# Replacements in a nanobody against a transcobalamin-like protein

The target is the transcobalamin-like C-terminal domain-containing protein of *Ligilactobacillus pobuzihii*.

Target sequence: MVGCSTNKSNQTTKPNNQISVTYQLQNNGKKIAEKKVHTKKNAKVITGLKKAWTVKDKEGMITSIDGHQQDTDKNIFWTYTINDKTIKKGAQEQKVKNNDKVTFNLSKYQDD

Starting nanobody, numbered sequentially along the chain: QVQLQESGGGLVQAGGSLRLSCATSTHTSSLYYVAWFRQAPGKEREFVAVLSRSGGSTDYANSVKNRFTISRDNAKNTVYLQMNSLKPEDTAVYYCAATDRRVLGYNPLAFDNWGQGTQVTVSS

Modelled complex:
Amino acid sequence: MVGCSTNKSNQTTKPNNQISVTYQLQNNGKKIAEKKVHTKKNAKVITGLKKAWTVKDKEGMITSIDGHQQDTDKNIFWTYTINDKTIKKGAQEQKVKNNDKVTFNLSKYQDD
Amino acid sequence: QVQLQESGGGLVQAGGSLRLSCATSTHTSSLYYVAWFRQAPGKEREFVAVLSRSGGSTDYANSVKNRFTISRDNAKNTVYLQMNSLKPEDTAVYYCAATDRRVLGYNPLAFDNWGQGTQVTVSS
Repeated sequence: MVGCSTNKSNQTTKPNNQISVTYQLQNNGKKIAEKKVHTKKNAKVITGLKKAWTVKDKEGMITSIDGHQQDTDKNIFWTYTINDKTIKKGAQEQKVKNNDKVTFNLSKYQDD
Repeated sequence: QVQLQESGGGLVQAGGSLRLSCATSTHTSSLYYVAWFRQAPGKEREFVAVLSRSGGSTDYANSVKNRFTISRDNAKNTVYLQMNSLKPEDTAVYYCAATDRRVLGYNPLAFDNWGQGTQVTVSS
């Protein structure tokens, strides 16, 4: 059987523009889902999130991920970390890097 | 840094109406989101309403839906909260909040600019 690909060309080595990012969902700190996603280099947090799950948002303000809805009357909202550091920048603005772990957590806000 | 100043609070009887204003130090179209929050004595600050920069996306807490309306007047650099059919449980200090960038959602920690608050008291 001869299935030789005839295109043995000297392709110029190009920078790898694909990255791998792990996305995790939590409810009150307990893991409920996790997916590894491949995106382009310099992608935003929202890009991989929408590849992994259905996201409802209003111009980037996330209200639901994978059917898990925020509850504004009970002060239950989505927040996220990258590599265990809390990120305040919106998911449409924050970039990800190769091997980042992005964790979205649905939990109650408290002032203290 | 955006400065916000609320006004229009006061005492009103239940069933009445009140309009709060939030004057901004910058053009309102440069703010990605403007929101209203409120805090009653002994309670956590809670979300009331949010308006996007485009003006086409609004959202409300279920407790105020169909009674409160958030809006803006770009010519006056002012955001409003029209409060109709007021109830005693609406009694709180009302805060205007804004951000000049996209944020994750309605969590108060996502907003970097806050006014000083205006008191609304609804008597029965």

Every structure and every effect on binding described here comes from computation rather than experiment.

## Pro108Phe

In the binder's CDR3 loop, Pro108 rests against target Tyr109. Replacing it with phenylalanine is predicted to be very harmful. The mutant has no reliable modelled binding position, perhaps because the loop needs proline's compact, rigid ring.

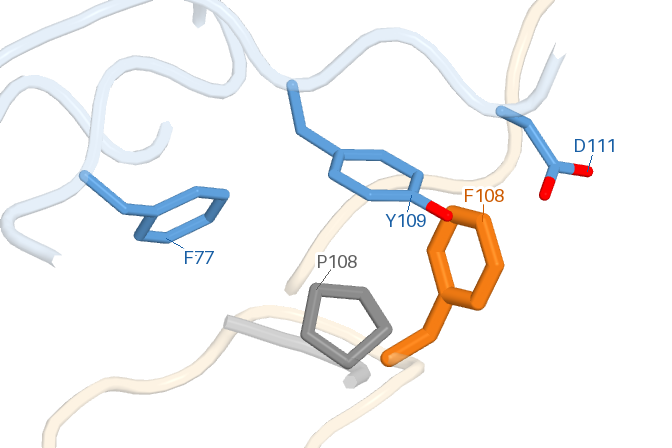
Pro108Phe, with the old side chain in gray, the new one in orange, and target Phe77, Tyr109 and Asp111 in blue. Each close-up shows one of several predicted models, with close polar atoms joined by dashes; the discussion ignores those that don't recur across predictions.

## Phe111Tyr

Binder Phe111, a CDR3 residue with no consistent target contact, gains a hydroxyl group. Predicted affinity is about unchanged, and the starting design remains the parent. Tyrosine finds no steady partner either, although the backbone hydrogen bond between binder Leu104 and target Ile62 disappears.

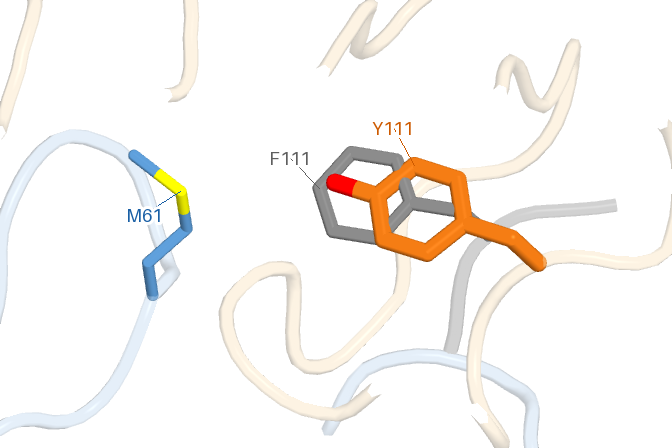
Phe111Tyr near target Met61.

## Ser52Gly + Leu104Val

Binder Ser52 in CDR2 hydrogen-bonds to target Glu59. Binder Leu104 in CDR3 pairs backbones with target Ile62 and touches target Ile62, Trp78, Thr79 and Tyr80. With both side chains shortened, the modelled interface improves, and this mutant becomes the parent.

Valine keeps the backbone bond and the Tyr80 contact. Glycine only grazes Glu59, but the backbones of binder Arg53 and Ser54 now bond to it. A more flexible CDR2 may fit the glutamate better, though neither replacement can be credited alone.

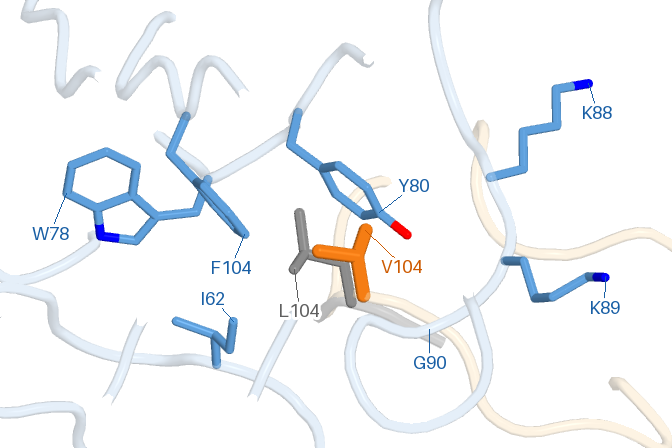
Leu104Val among target residues including Ile62, Trp78 and Tyr80.

## Tyr106Gln

Binder Tyr106 in CDR3 lies against target Met61, Gln70, Thr72 and Phe77. With glutamine here, predicted affinity falls sharply. The new residue touches only target Met61 and Ile62, and binder Arg102 loses its backbone bond to target Gly90. A slim amide probably cannot cover the surface that the ring does.

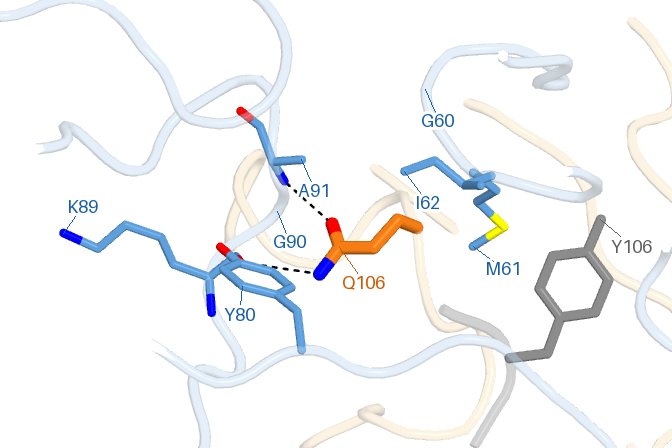
Tyr106Gln, with the old binder overlaid on the new pose, near target Met61, Ile62 and Tyr80.

## Gly105Ile

Binder Gly105 in CDR3 just brushes target Met61 and Ile62. The isoleucine mutant badly underperforms in silico. It cannot be placed on the target with confidence, suggesting that a branched side chain either lacks room or disfavors the loop's backbone shape.

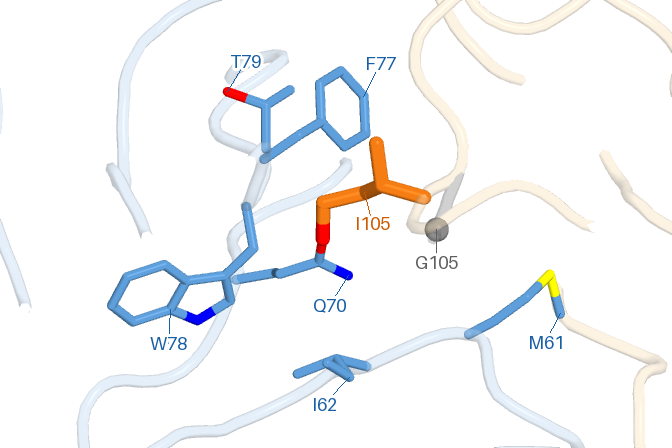
Gly105Ile beside target Met61, Ile62 and Phe77.

## Tyr106Lys

Lysine replaces the binder ring that contacts target Met61, Gln70, Thr72 and Phe77. This is expected to hurt greatly. No convincing complex emerges, plausibly because a flexible, charged chain is a poor partner for methionine and phenylalanine.

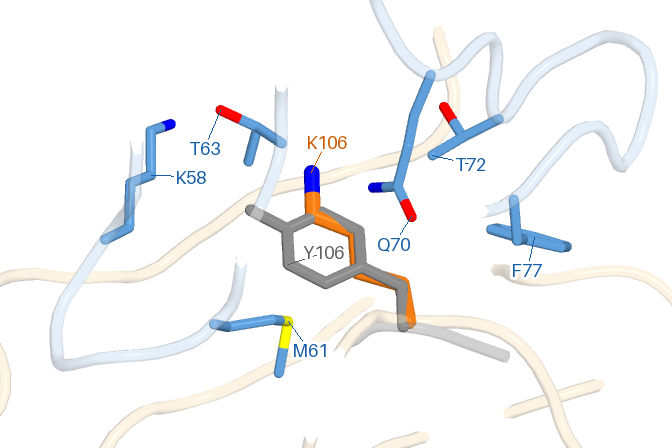
Tyr106Lys with target Met61, Gln70, Thr72 and Phe77.

## Thr58Tyr

Binder Thr58 in CDR2 makes only glancing contact with target Lys58. Tyrosine is predicted to be harmless but no real gain, so the parent stays. The new residue hydrogen-bonds to Lys58 through its backbone, and the ring apparently contributes little.

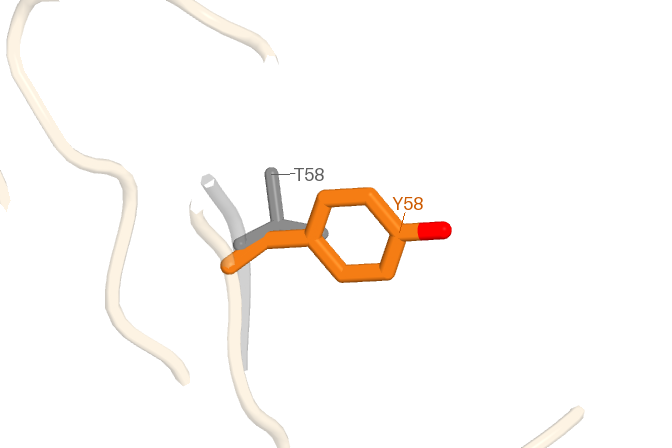
Thr58Tyr, with no target residue close enough to draw.

## Pro108Met

In the current parent, binder Pro108 sits against target Phe77 and Tyr109. With methionine, the modelled interface deteriorates severely, leaving no dependable binding position. Since aromatic and flexible hydrophobic replacements both fare poorly, proline's shape and backbone restraint probably matter more than hydrophobicity alone.

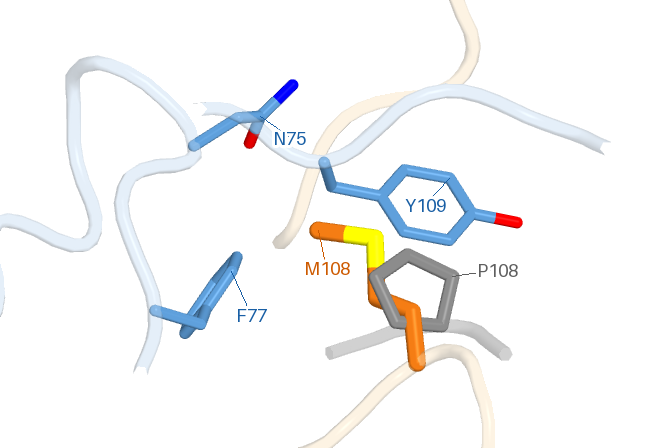
Pro108Met near target Asn75, Phe77 and Tyr109.

## Thr99Val

Binder Thr99 in CDR3 has no steady contact with the target, and valine swaps its hydroxyl for a methyl. Predicted affinity rises, and the replacement is carried forward.

Valine has no steady target contact either. Elsewhere, binder Arg45 gains a hydrogen bond to target Tyr109 and binder Ser63 bonds to target Asp73, while binder Arg102 loses its bond to target Gln92. The benefit seems indirect, perhaps through packing within the nanobody.

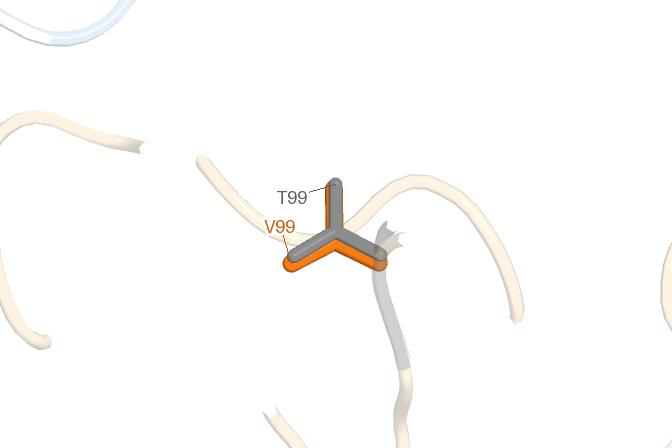
Thr99Val, with no target residue within drawing range.

## Tyr33Leu + Leu109Tyr

Binder Tyr33 in CDR1 hydrogen-bonds to the backbone of target Glu59 and touches target Met61. Binder Leu109 in CDR3 leans on target Tyr109. Together, the replacements are predicted to be very harmful.

Both new side chains keep the nonpolar contacts, but leucine cannot supply the hydrogen bond. Binder Tyr32 takes it over, and binder Val50 leaves Met61. That rearrangement may be costly, although the two replacements' effects cannot be separated.

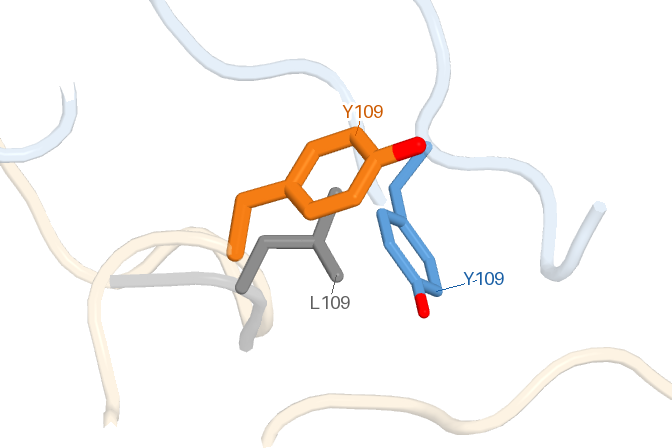
Binder Leu109Tyr beside target Tyr109.

## Asn107Pro

Binder Asn107 in CDR3 contacts target Phe77, Thr79 and Tyr109. Predicted affinity drops steeply with proline. The Thr79 contact goes, as do hydrogen bonds from binder Gln39, Arg45 and Ser63, despite a new salt bridge between binder Asp59 and target Lys58. Proline restricts the backbone and removes its amide hydrogen, which may distort the loop.

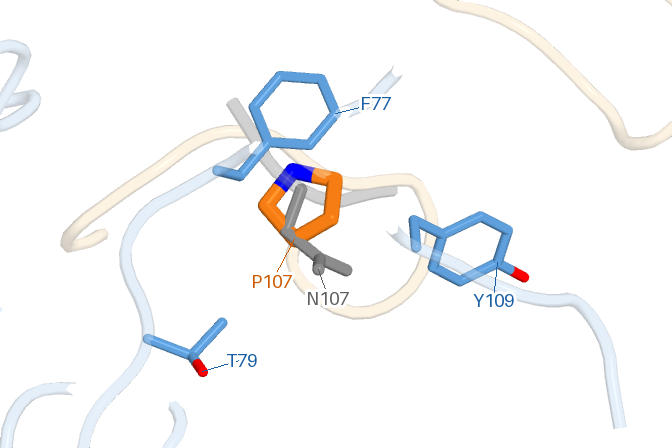
Asn107Pro with target Phe77, Thr79 and Tyr109.

## Arg53Leu

Binder Arg53 in CDR2 hydrogen-bonds to target Glu59 through its backbone. The leucine mutant outperforms the parent in silico and takes its place.

Leucine itself hardly meets Glu59, and binder Ser54 loses its side-chain bond to it. However, the backbones of binder Gly55, Gly56 and Ser57 all gain bonds to that glutamate. The loop seems to settle around it, and backbone amides are good partners for a carboxylate.

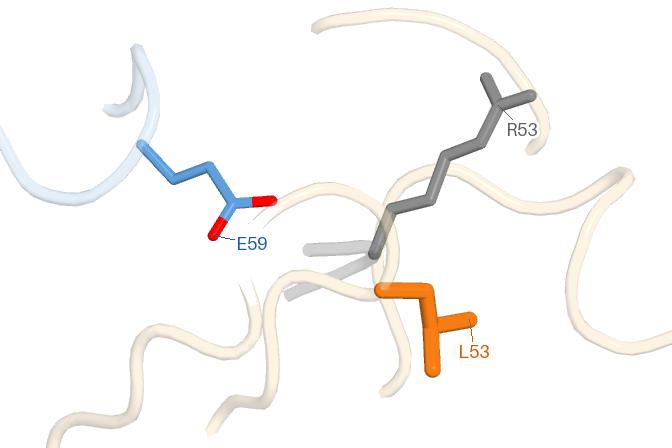
Arg53Leu near target Glu59.

## Asn107Pro in the Arg53Leu parent

Binder Asn107 still touches target Phe77, Thr79 and Tyr109 in this parent. Proline is again expected to hurt greatly. The Thr79 contact is lost once more, and neighboring binder Pro108 comes away from Phe77. The repeat suggests a local CDR3 problem that the CDR2 change does not relieve.

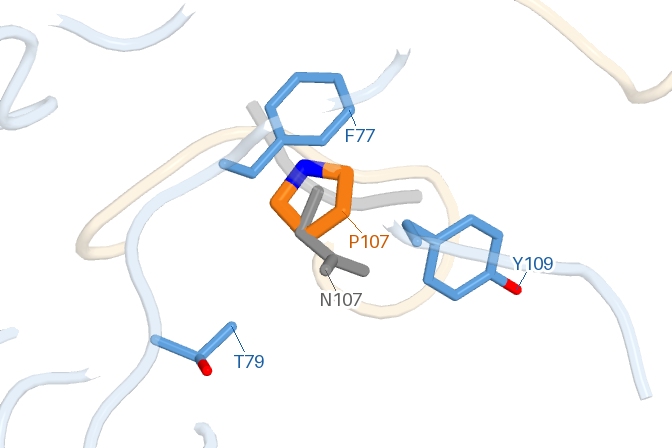
Asn107Pro alongside target Phe77, Thr79 and Tyr109.

## Leu109Asp + Phe111Tyr

Binder Leu109 contacts target Tyr109, while binder Phe111 has no regular partner on the target. The double mutant underperforms in silico.

Aspartate still touches Tyr109 and adds a backbone bond to target Lys88, but binder Arg101 loses its hold on that lysine. The new tyrosine only skims target Met61. Because Phe111Tyr alone is neutral in an earlier parent, the likelier cause is placing aspartate's charge against an aromatic ring.

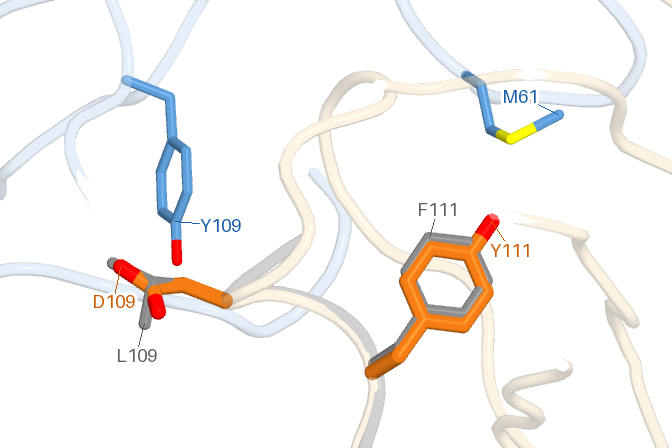
Leu109Asp + Phe111Tyr with target Met61 and Tyr109.

## Tyr106Arg

Binder Tyr106 now spans target Met61, Thr63, Gln70, Thr72 and Phe77. Arginine is predicted to be highly harmful, and the mutant's placement becomes uncertain. Taken with glutamine and lysine, this suggests that long polar chains cannot stand in for the aromatic ring.

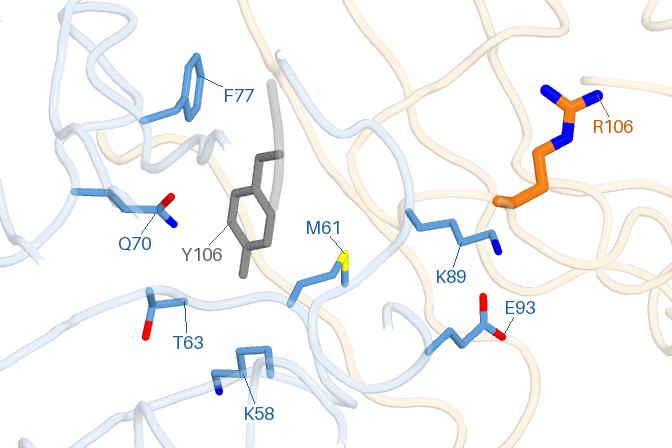
Tyr106Arg, overlaid on the parent's pose, near target Met61, Thr63, Gln70 and Phe77.

## Tyr33Met + Val103Met

Binder Tyr33 and CDR3 residue Val103 both touch target Met61, and the tyrosine also bonds to the backbone of target Glu59. With methionine at both positions, the modelled interface deteriorates sharply.

Both methionines reach Met61, but binder Tyr32 again takes over the Glu59 bond and binder Val50 again loses contact. The resemblance to the mutant containing Tyr33Leu points toward the missing tyrosine, without clearing Val103Met.

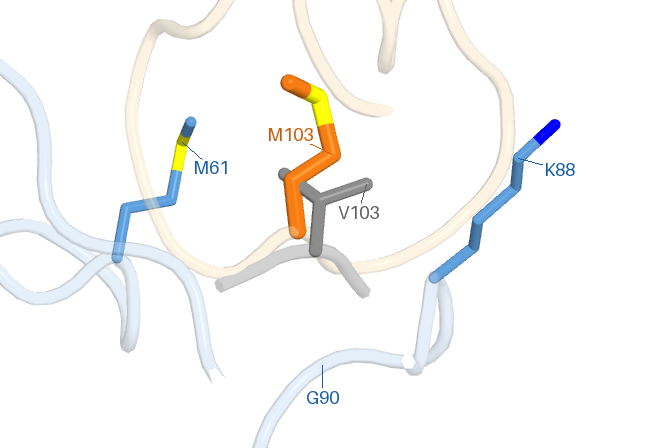
Val103Met near target Met61, Lys88 and Gly90.

## Arg102Tyr

Binder Arg102 in CDR3 pairs backbones with target Gly90 and lies along target Gln92 and Glu93. Predicted affinity holds roughly steady with tyrosine, and the parent is retained. Those contacts persist, joined by a backbone bond to Glu93, so the positive charge appears dispensable.

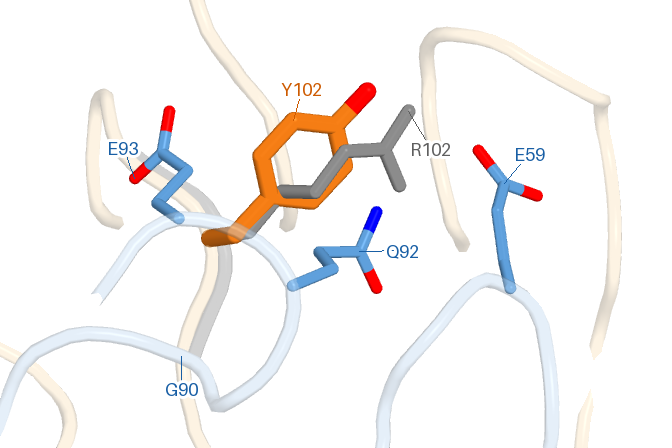
Arg102Tyr with target Glu59, Gly90, Gln92 and Glu93.

## Ser57Tyr

Binder Ser57 in CDR2 hydrogen-bonds to target Glu59 through both backbone and hydroxyl. The tyrosine mutant falls far behind the parent in silico. Its ring rests on target Lys58 and Glu59, but those hydrogen bonds vanish, along with the backbone bond from binder Ser54. Tyrosine is probably too large to preserve the loop's close fit.

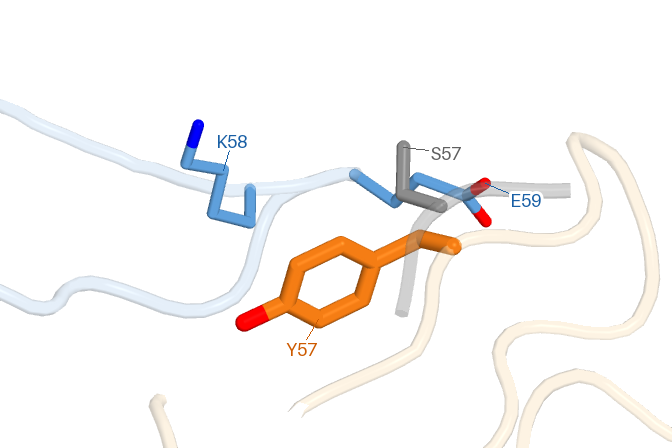
Ser57Tyr beside target Lys58 and Glu59.

## Ser52Gly + Arg53Leu + Thr99Val + Leu104Val

The best design carries these four replacements and is predicted to bind far better than the starting nanobody, with a confidently modelled interface.

Final sequence: QVQLQESGGGLVQAGGSLRLSCATSTHTSSLYYVAWFRQAPGKEREFVAVLGLSGGSTDYANSVKNRFTISRDNAKNTVYLQMNSLKPEDTAVYYCAAVDRRVVGYNPLAFDNWGQGTQVTVSS

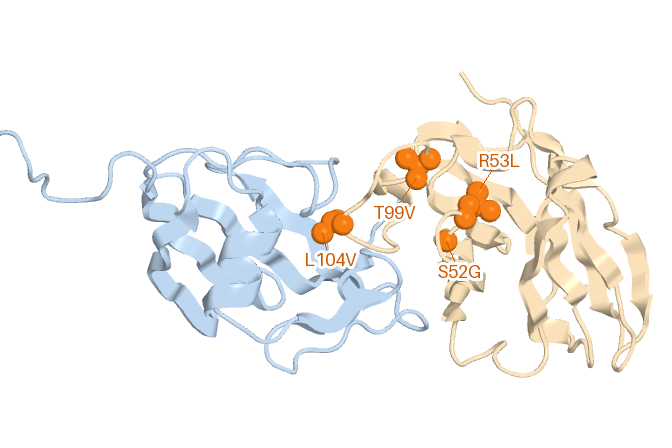
The whole final complex, with the target in pale blue, the binder in pale orange and the changed side chains as orange spheres.

## What this target wants from a binder

The predictions favor a CDR3 that fits closely over target Met61, Phe77 and Tyr109. On the binder, that means tiny Gly105, aromatic Tyr106, Asn107 rather than proline, rigid Pro108 and probably nonpolar Leu109. Binder positions 102 and 104 pair backbones with target Gly90 and Ile62. The former accepts arginine or tyrosine, and the latter reaches target Tyr80 with leucine or valine.

Around target Glu59, the models prefer a CDR2 that offers backbone hydrogen bonds from small residues at binder positions 54 to 57, with Gly52 and Leu53 alongside. Binder Tyr33 appears worth keeping for both its ring and its hydroxyl. The framework extends the interface, with binder Arg45 meeting target Asn75 and Asp111, binder Phe47 meeting target Thr72 and Phe77, and binder Ser63 meeting target Asp73.

The predictions argue against bulk at binder positions 57, 105 and 108, long polar chains at 106, and probably negative charge at 109. They favor preserving the central contacts while adjusting residues that seem to shape the loops, as binder Leu53 and Val99 do with little or no target contact of their own.